# Mutating a minibinder against a stress-response A/B barrel protein

The target is a stress-response A/B barrel domain-containing protein from Mesangiospermae.

Target sequence: MAAEAGSGGVVKHILLARFNEDVAPERLDQLIRGYAGLVDLVPSMKAFHWGTDVSIENMHQGFTHVFESTFESTEGVKEYIEHPAHVEFAKEILPAMEKILIIDYKPTTVNNS

Starting binder sequence: QKRLSLAELARAVFDVLDEDFPGESQAFEAFLVRFVLSARANGIGTADEILKHFDKFVEERKSELSEEELEALKKFKKKLKKKLKKLAQ

This is the structural model for those sequences.
């Protein structure tokens, strides 16, 4: 019953988004930099990576951006959701989004030895 | 009824917060951010659907809320209703 040390409590917060057509590229850059900056403001947020869709079969369902944040625990995600920096960030970025999907998951290691 | 986008809903909620509730706690603001996200995750788009979801969202989470917060949310809903009706015209 021992958990893998590297994935014991870690939570990946995955946010898929499409932004409104009227969001200028410079504004979008500012918003993404602000999202990344939460790593420095929210103690429970340990890492941030993002990218845009590169699917060749167009199964993206209209989502264009993927944002991945790493937290040490589900308690860490709760702290993030309630943190003043996240609240201020949400107030800026949510009006710029046309659609959003969020999944929180704990990585599972498969041992195929 | 006109279906409001995530952007329109978010703007309506945050405008009411900033214009009519500037002294409220971070917990109050965080609660409303959670409400916006919940409405979109459930495909809610018309003003009437949004207001009904607001009532449900608050009721399901009543144990997290003080009497003062519940009273503030009642006042918030009245302001939000005006905002949403205007957007839906």
């Amino acid at each position: 019953m021992a958990a893998e040390a590297g994935s014991g409590g870690v939570v990946k917060h995955i946010l898929l988004a499409r932004f409104n057509e009227d969001v200028a590229p410079e504004r979008l850059d500012q918003l993404i930099r602000g999202y990344a900056g939460l790593v420095d403001l929210v103690p429970s947020m340990k890492a941030f990576h993002w990218g845009t869709d590169v699917s060749i079969e167009n199964m993206h369902q209209g989502f264009t951006h993927v944002f991945e944040s790493t937290f040490e625990s589900t308690e860490g995600v709760k702290e993030y959701i309630e943190h003043p920096a996240h609240v201020e960030f949400a107030k800026e970025i949510l009006p710029a989004m046309e659609k959003i999907l969020i999944i929180d998951y704990k990585p599972t290691t498969v041992n195929n030895s | 009824q006109k279906r409001l986008s995530l952007a329109e809903l978010a703007r309506a909620v945050f405008d009411v917060l900033d214009e009519d509730f500037p002294g409220e706690s971070q917990a109050f603001e965080a609660f409303l951010v959670r409400f916006v996200l919940s409405a979109r995750a459930n495909g809610i788009g018309t003003a009437d659907e949004i207001l009904k979801h607001f009532d449900k969202f608050v009721e399901e989470r009543k144990s997290e809320l003080s009497e003062e917060e519940l009273e503030a949310l009642k006042k918030f809903k009245k302001k939000l209703k005006k905002k949403l009706k205007k957007l839906a015209q």

All structures, and every effect of a mutation on binding, are computed rather than measured.

## Round 1: Glu29Val/Val36Arg

In the Glu29Val/Val36Arg variant, the binder's predicted hold on the target is much weaker. In the starting binder, Glu29 forms a salt bridge with target Lys91, and Val36 grazes target Leu94. The variant cannot be placed reliably, but a charge beside that leucine may be costly. The start remains the running best.

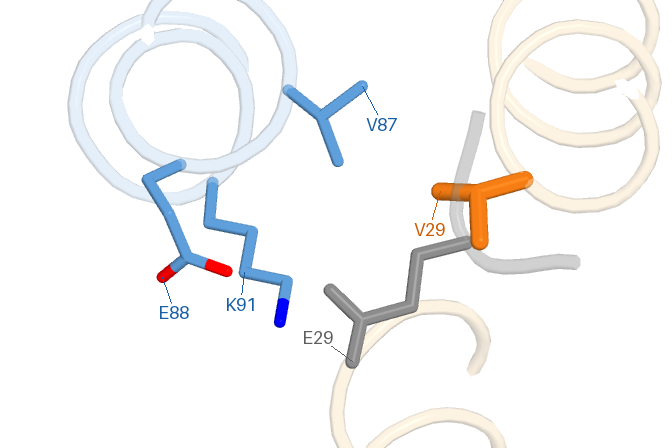
Glu29Val is shown with the old side chain gray, the new one orange, and target Val87, Glu88 and Lys91 blue. Throughout, dashed lines are the polar contacts of just the one model drawn; the text counts only contacts that most of the models share.

## Round 2: Arg11Phe/Leu37Tyr

In silico, Arg11Phe/Leu37Tyr should leave affinity about the same. Binder Phe11 keeps arginine's contact with target Pro95 but loses its backbone hydrogen bond. Binder Tyr37 reaches beyond target Leu94 to Ala90, Ile100 and Ile102, and hydrogen-bonds to His86. Gain and loss may cancel, and neither mutation is kept.

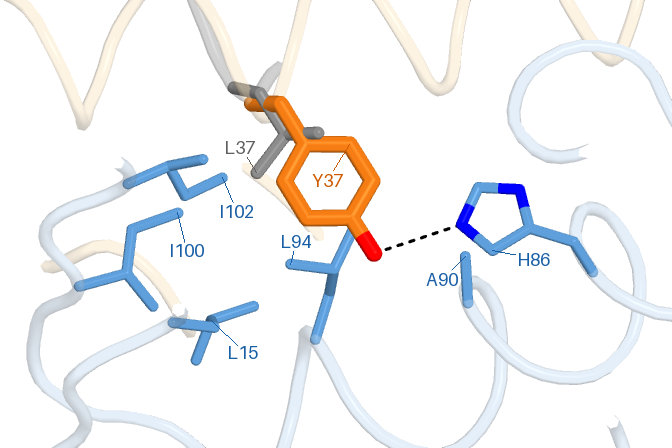
Leu37Tyr is shown with target His86, Ala90, Leu94, Ile100 and Ile102.

## Round 3: Ala10Arg/Glu29Asp

If Ala10Arg/Glu29Asp is tested, it is expected to come out far behind the running best. Ala10, on the binder's first helix, nestles against target Leu94 and Pro95. Arginine plausibly crowds that spot, though there is no dependable model of this complex and Asp29 may contribute.

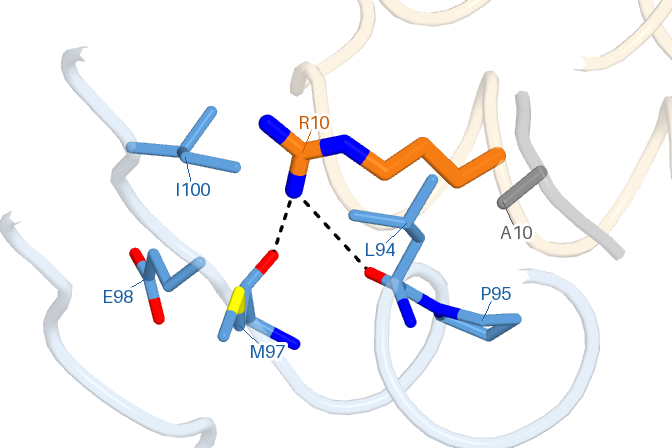
Ala10Arg is shown with target Leu94, Pro95 and Met97.

## Round 4: Ala27Ser/Glu29Ala

The Ala27Ser/Glu29Ala variant shows improved predicted binding. Binder Ala29 only brushes target Val87, giving up the salt bridge to Lys91 but also removing a negative charge near Glu88. Relief of that repulsion is a likely explanation, as binder position 27 makes no lasting contact either way. Both mutations carry forward.

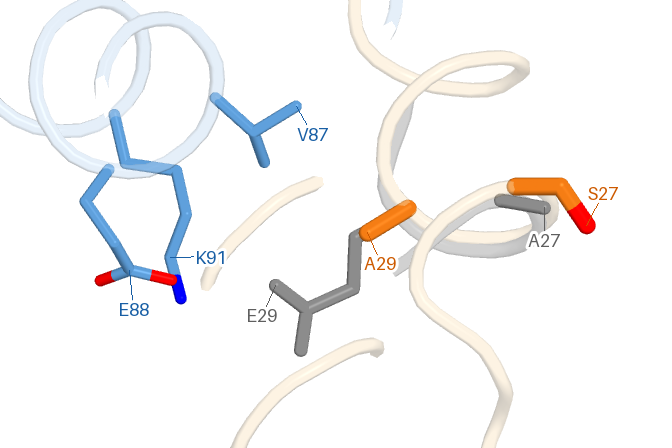
Ala27Ser/Glu29Ala is shown with target Val87, Glu88 and Lys91.

## Round 5: Leu6Ser/Ala29Phe

With Leu6Ser/Ala29Phe, the binder's modelled grip is much weaker. Binder Leu6 lies along target Met97 through Ile100, whereas serine meets only Glu98, hydrogen-bonding to its backbone. Binder Phe29 still just skims target Val87. Either lost packing or unproductive bulk could be responsible.

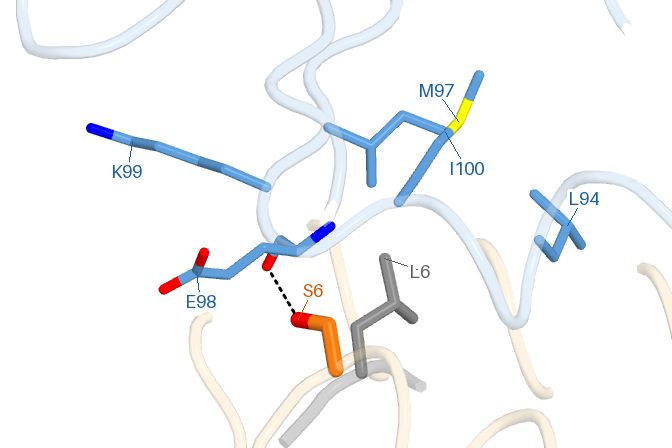
Leu6Ser is shown with target Met97, Glu98, Lys99 and Ile100.

## Round 6: Gln26Lys/Val33Phe

By computation, Gln26Lys/Val33Phe should lower affinity sharply. On the binder's second helix, Gln26 rests on target Pro84 and Val87, while binder Val33 fits against target Val87 and Ala90. A phenyl ring may be too large there, but the variant yields no trustworthy arrangement to inspect.

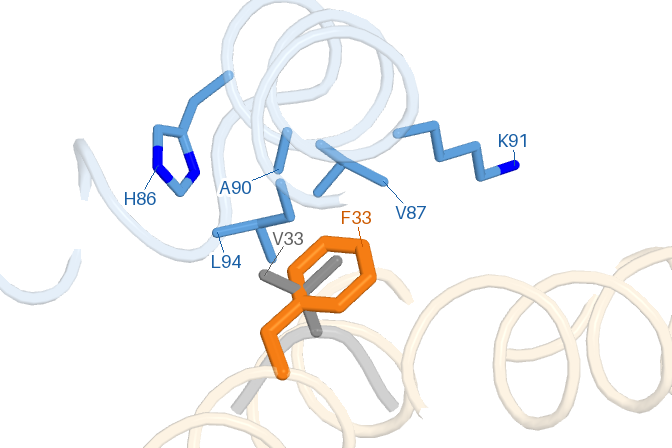
Val33Phe is shown with target His86, Val87 and Ala90.

## Round 7: Leu37Ile/Arg40Ile

Put to the test, Leu37Ile/Arg40Ile is predicted to finish ahead of the running best. Binder Ile37 keeps leucine's contact with target Leu94 and adds Ile100. Binder Arg40 hardly reaches target Ile100, but its replacement settles against Leu94, Lys99 and Ile100. Covering this hydrophobic patch apparently outweighs binder Leu6 losing target Met97, Lys99 and Ile100. Both mutations are kept.

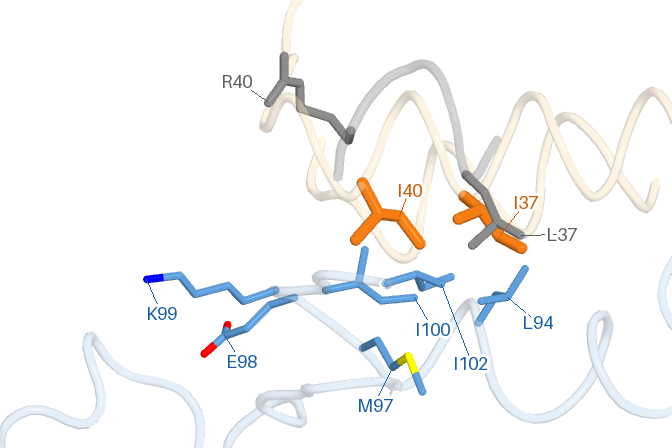
Leu37Ile/Arg40Ile is shown with target Leu94, Lys99 and Ile100.

## Round 8: Leu17Tyr/Asp18Leu

The Leu17Tyr/Asp18Leu variant shows greatly reduced computed binding. Binder Asp18 forms a salt bridge with target Lys91, which leucine can only graze, and binder Tyr17 loses a faint contact with the same lysine. The missing charge pair is the likelier cause.

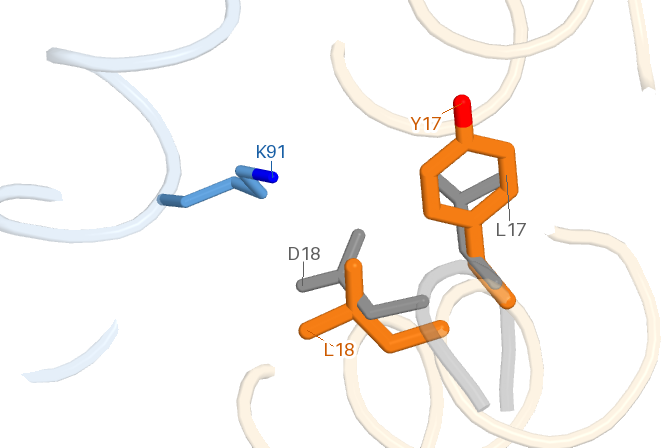
Leu17Tyr/Asp18Leu is shown with target Lys91.

## Round 9: Phe14Tyr/Ala29Trp

In the Phe14Tyr/Ala29Trp variant, the predicted hold is far weaker. Binder Phe14 covers target Ala90, Lys91 and Leu94; tyrosine hydrogen-bonds to the Ala90 backbone and meets Pro95 but leaves Leu94. Binder Trp29 leans on target Val87 and Lys91, while binder Val33 loses Val87. The new contacts may displace more useful ones.

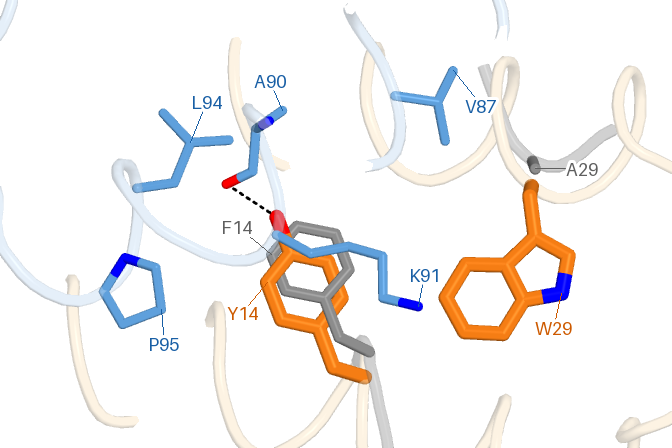
Phe14Tyr/Ala29Trp is shown with target Val87, Ala90, Lys91 and Leu94.

## Round 10: Phe14Trp/Ile40Leu

In silico, Phe14Trp/Ile40Leu should cut affinity substantially. Binder Trp14 gains a hydrogen bond to the backbone of target Lys91 but abandons Ala90 and Leu94. Binder Leu40 retains only target Ile100. Both positions thus let go of target Leu94, which may explain the drop.

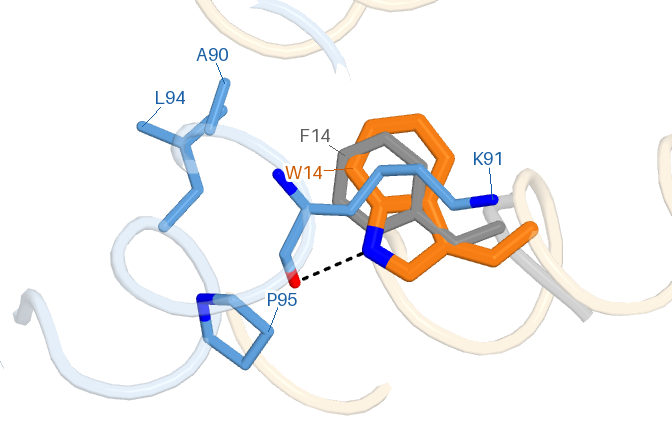
Phe14Trp is shown with target Ala90, Lys91, Leu94 and Pro95.

## Round 11: Val36Lys/Ile37Val

If Val36Lys/Ile37Val is tested, it is expected to trail the running best by a wide margin. Binder Val36 and Ile37 both touch target Leu94 beforehand. No reliable bound structure emerges afterwards, but the result echoes Val36Arg, suggesting that positive charge fits poorly here. Shortening Ile37 may also matter.

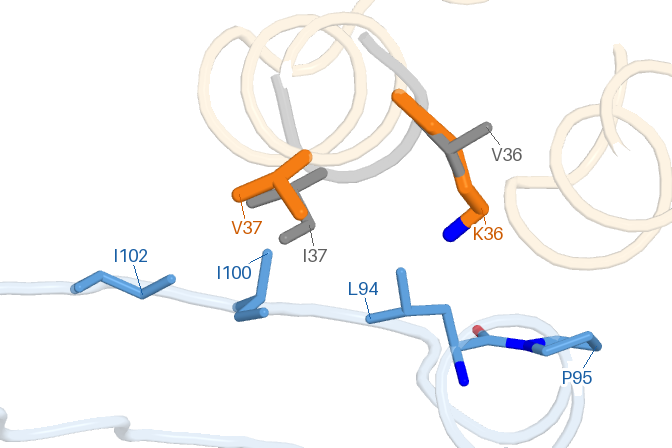
Val36Lys/Ile37Val is shown with target Leu94, Ile100 and Ile102.

## Round 12: Gln26Lys/Ile40Asn

The Gln26Lys/Ile40Asn variant shows reduced binding in the model. Binder Lys26 stays on target Pro84 and adds a salt bridge to Glu88. However, binder Asn40 keeps only target Ile100, and binder Val36 slips off target Leu94. A polar amide on the hydrophobic patch may cost more than the bridge returns.

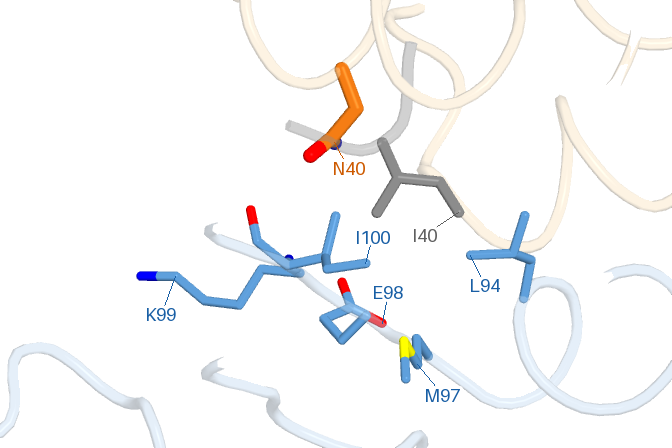
Ile40Asn is shown with target Leu94, Lys99 and Ile100.

## Round 13: Arg11Ile/Ala30Glu

With Arg11Ile/Ala30Glu, the binder's computed hold is weaker. Binder position 11 still touches target Pro95, and binder Glu30 extends alanine's contact with target Glu82 to Ile81 and Val87. Packing alone does not explain the decline, though the neighbouring glutamates may repel each other.

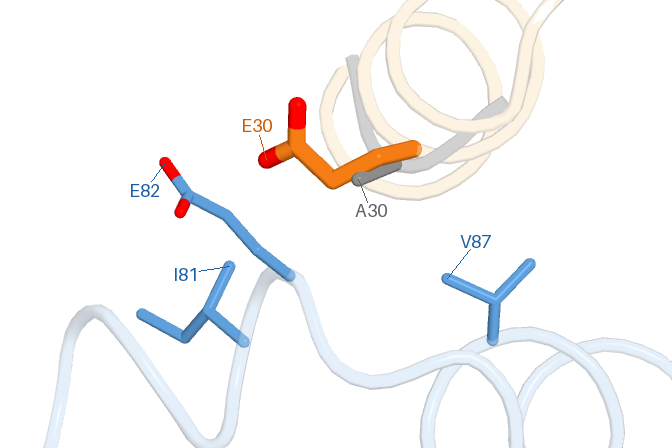
Ala30Glu is shown with target Ile81, Glu82 and Val87.

## Round 14: Arg34Glu/Ile40Val

According to the prediction, Arg34Glu/Ile40Val should lower affinity. Binder position 34 stays against target Ile81 despite its reversed charge. Binder Val40, a carbon smaller than isoleucine, keeps target Ile100 but loses Leu94 and Lys99. Reduced reach is a plausible cause, although the charge change may share the blame.

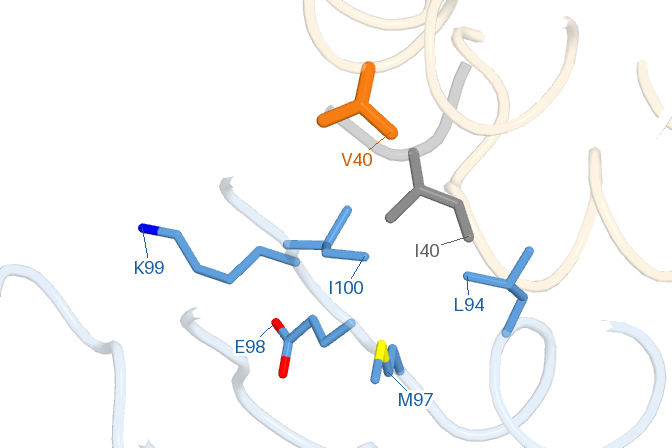
Ile40Val is shown with target Leu94, Lys99 and Ile100.

## Round 15: Val36Ser/Ala41Met

In a test, Val36Ser/Ala41Met is expected to fall behind the running best. Binder Met41 lies against target Ile100 and Leu101, where alanine scarcely reaches Ile100. Binder Ser36, however, keeps only a trace of valine's contact with target Leu94, again suggesting that position 36 needs a nonpolar side chain.

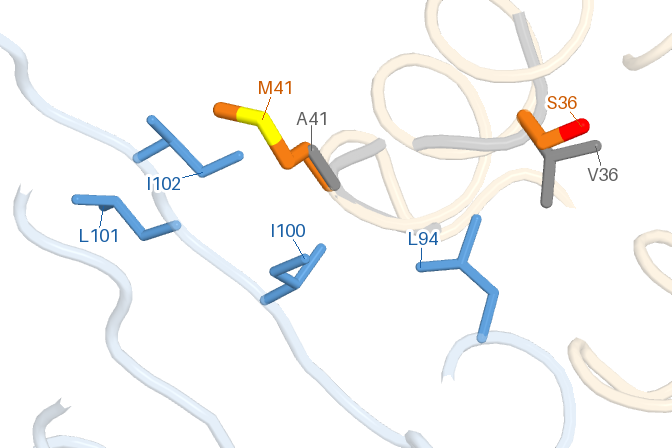
Val36Ser/Ala41Met is shown with target Leu94, Ile100 and Leu101.

## Round 16: Leu6Asn/Gln26Pro

The Leu6Asn/Gln26Pro variant shows stronger predicted binding. Binder Leu6 by now touches only target Glu98, and asparagine replaces that contact with hydrogen bonds to the Met97 and Glu98 backbones. Compared with the earlier serine, it sacrifices less packing and also bonds to Met97. Binder Pro26 stays on target Pro84 and may stiffen the start of the second helix. Either mutation could be responsible, and both carry forward.

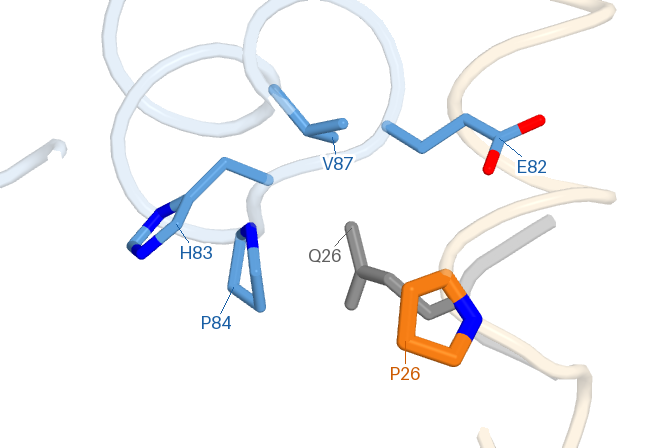
Gln26Pro is shown with target Glu82, His83, Pro84 and Val87.

## Round 17: Phe14Gln/Ile37Trp

In the Phe14Gln/Ile37Trp variant, the modelled hold on the target is weaker. Binder Trp37 keeps isoleucine's partners and adds target Leu15, Ala90, Ile93 and Met97. Yet binder Gln14 loses target Leu94, binder Asp18 loses its salt bridge, and binder Pro26 and Ala30 leave target Pro84 and Glu82. The large ring may shift the binder, or the missing phenylalanine may loosen it.

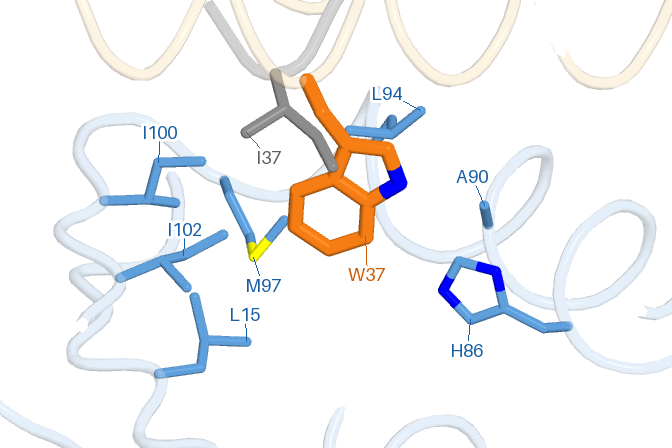
Ile37Trp is shown with target Leu15, Ala90, Leu94, Met97 and Ile100.

## The overall best

The best design is the round 16 variant, Leu6Asn/Gln26Pro/Ala27Ser/Glu29Ala/Leu37Ile/Arg40Ile, which is predicted to bind far better than the start.

Final sequence: QKRLSNAELARAVFDVLDEDFPGESPSFAAFLVRFVISAIANGIGTADEILKHFDKFVEERKSELSEEELEALKKFKKKLKKKLKKLAQ

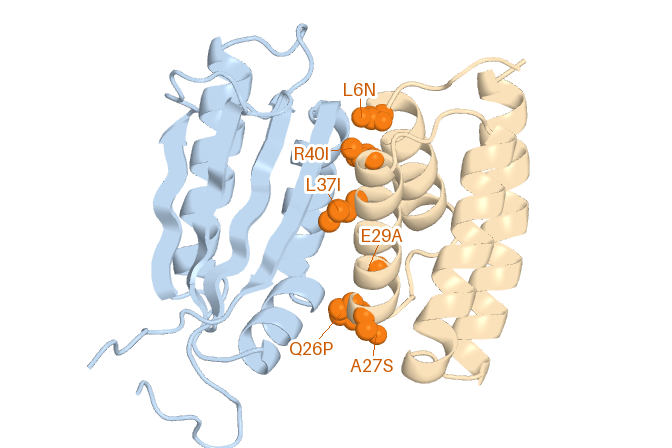
The final complex shows the target in pale blue and the binder in pale orange, with side chains that differ from the start as orange spheres.

## What this target wants

Because mutations come in pairs, preferences at single positions are inferences. Above all, the predictions favor close hydrophobic cover of target Leu94, Ile100 and Ile102, supplied by binder Phe14, Val36, Ile37 and Ile40. Compact side chains suit the neighbouring surface: binder Ala7 and Ala10 against target Pro95, and binder Val33 against target Val87 and Ala90.

Around that core, they favor an acid at binder position 18 to pair with target Lys91, asparagine at 6 for the target's Met97 and Glu98 backbones, proline at 26, and small neutral residues at 29 and 30 near target Glu88 and Glu82.

They disfavor charged or polar residues at binder positions 36 and 40, bulk at 10, 29 and 33, and even close substitutes for Phe14 or Ile40. An added hydrogen bond or salt bridge is a poor predicted trade when packing on target Leu94 is lost.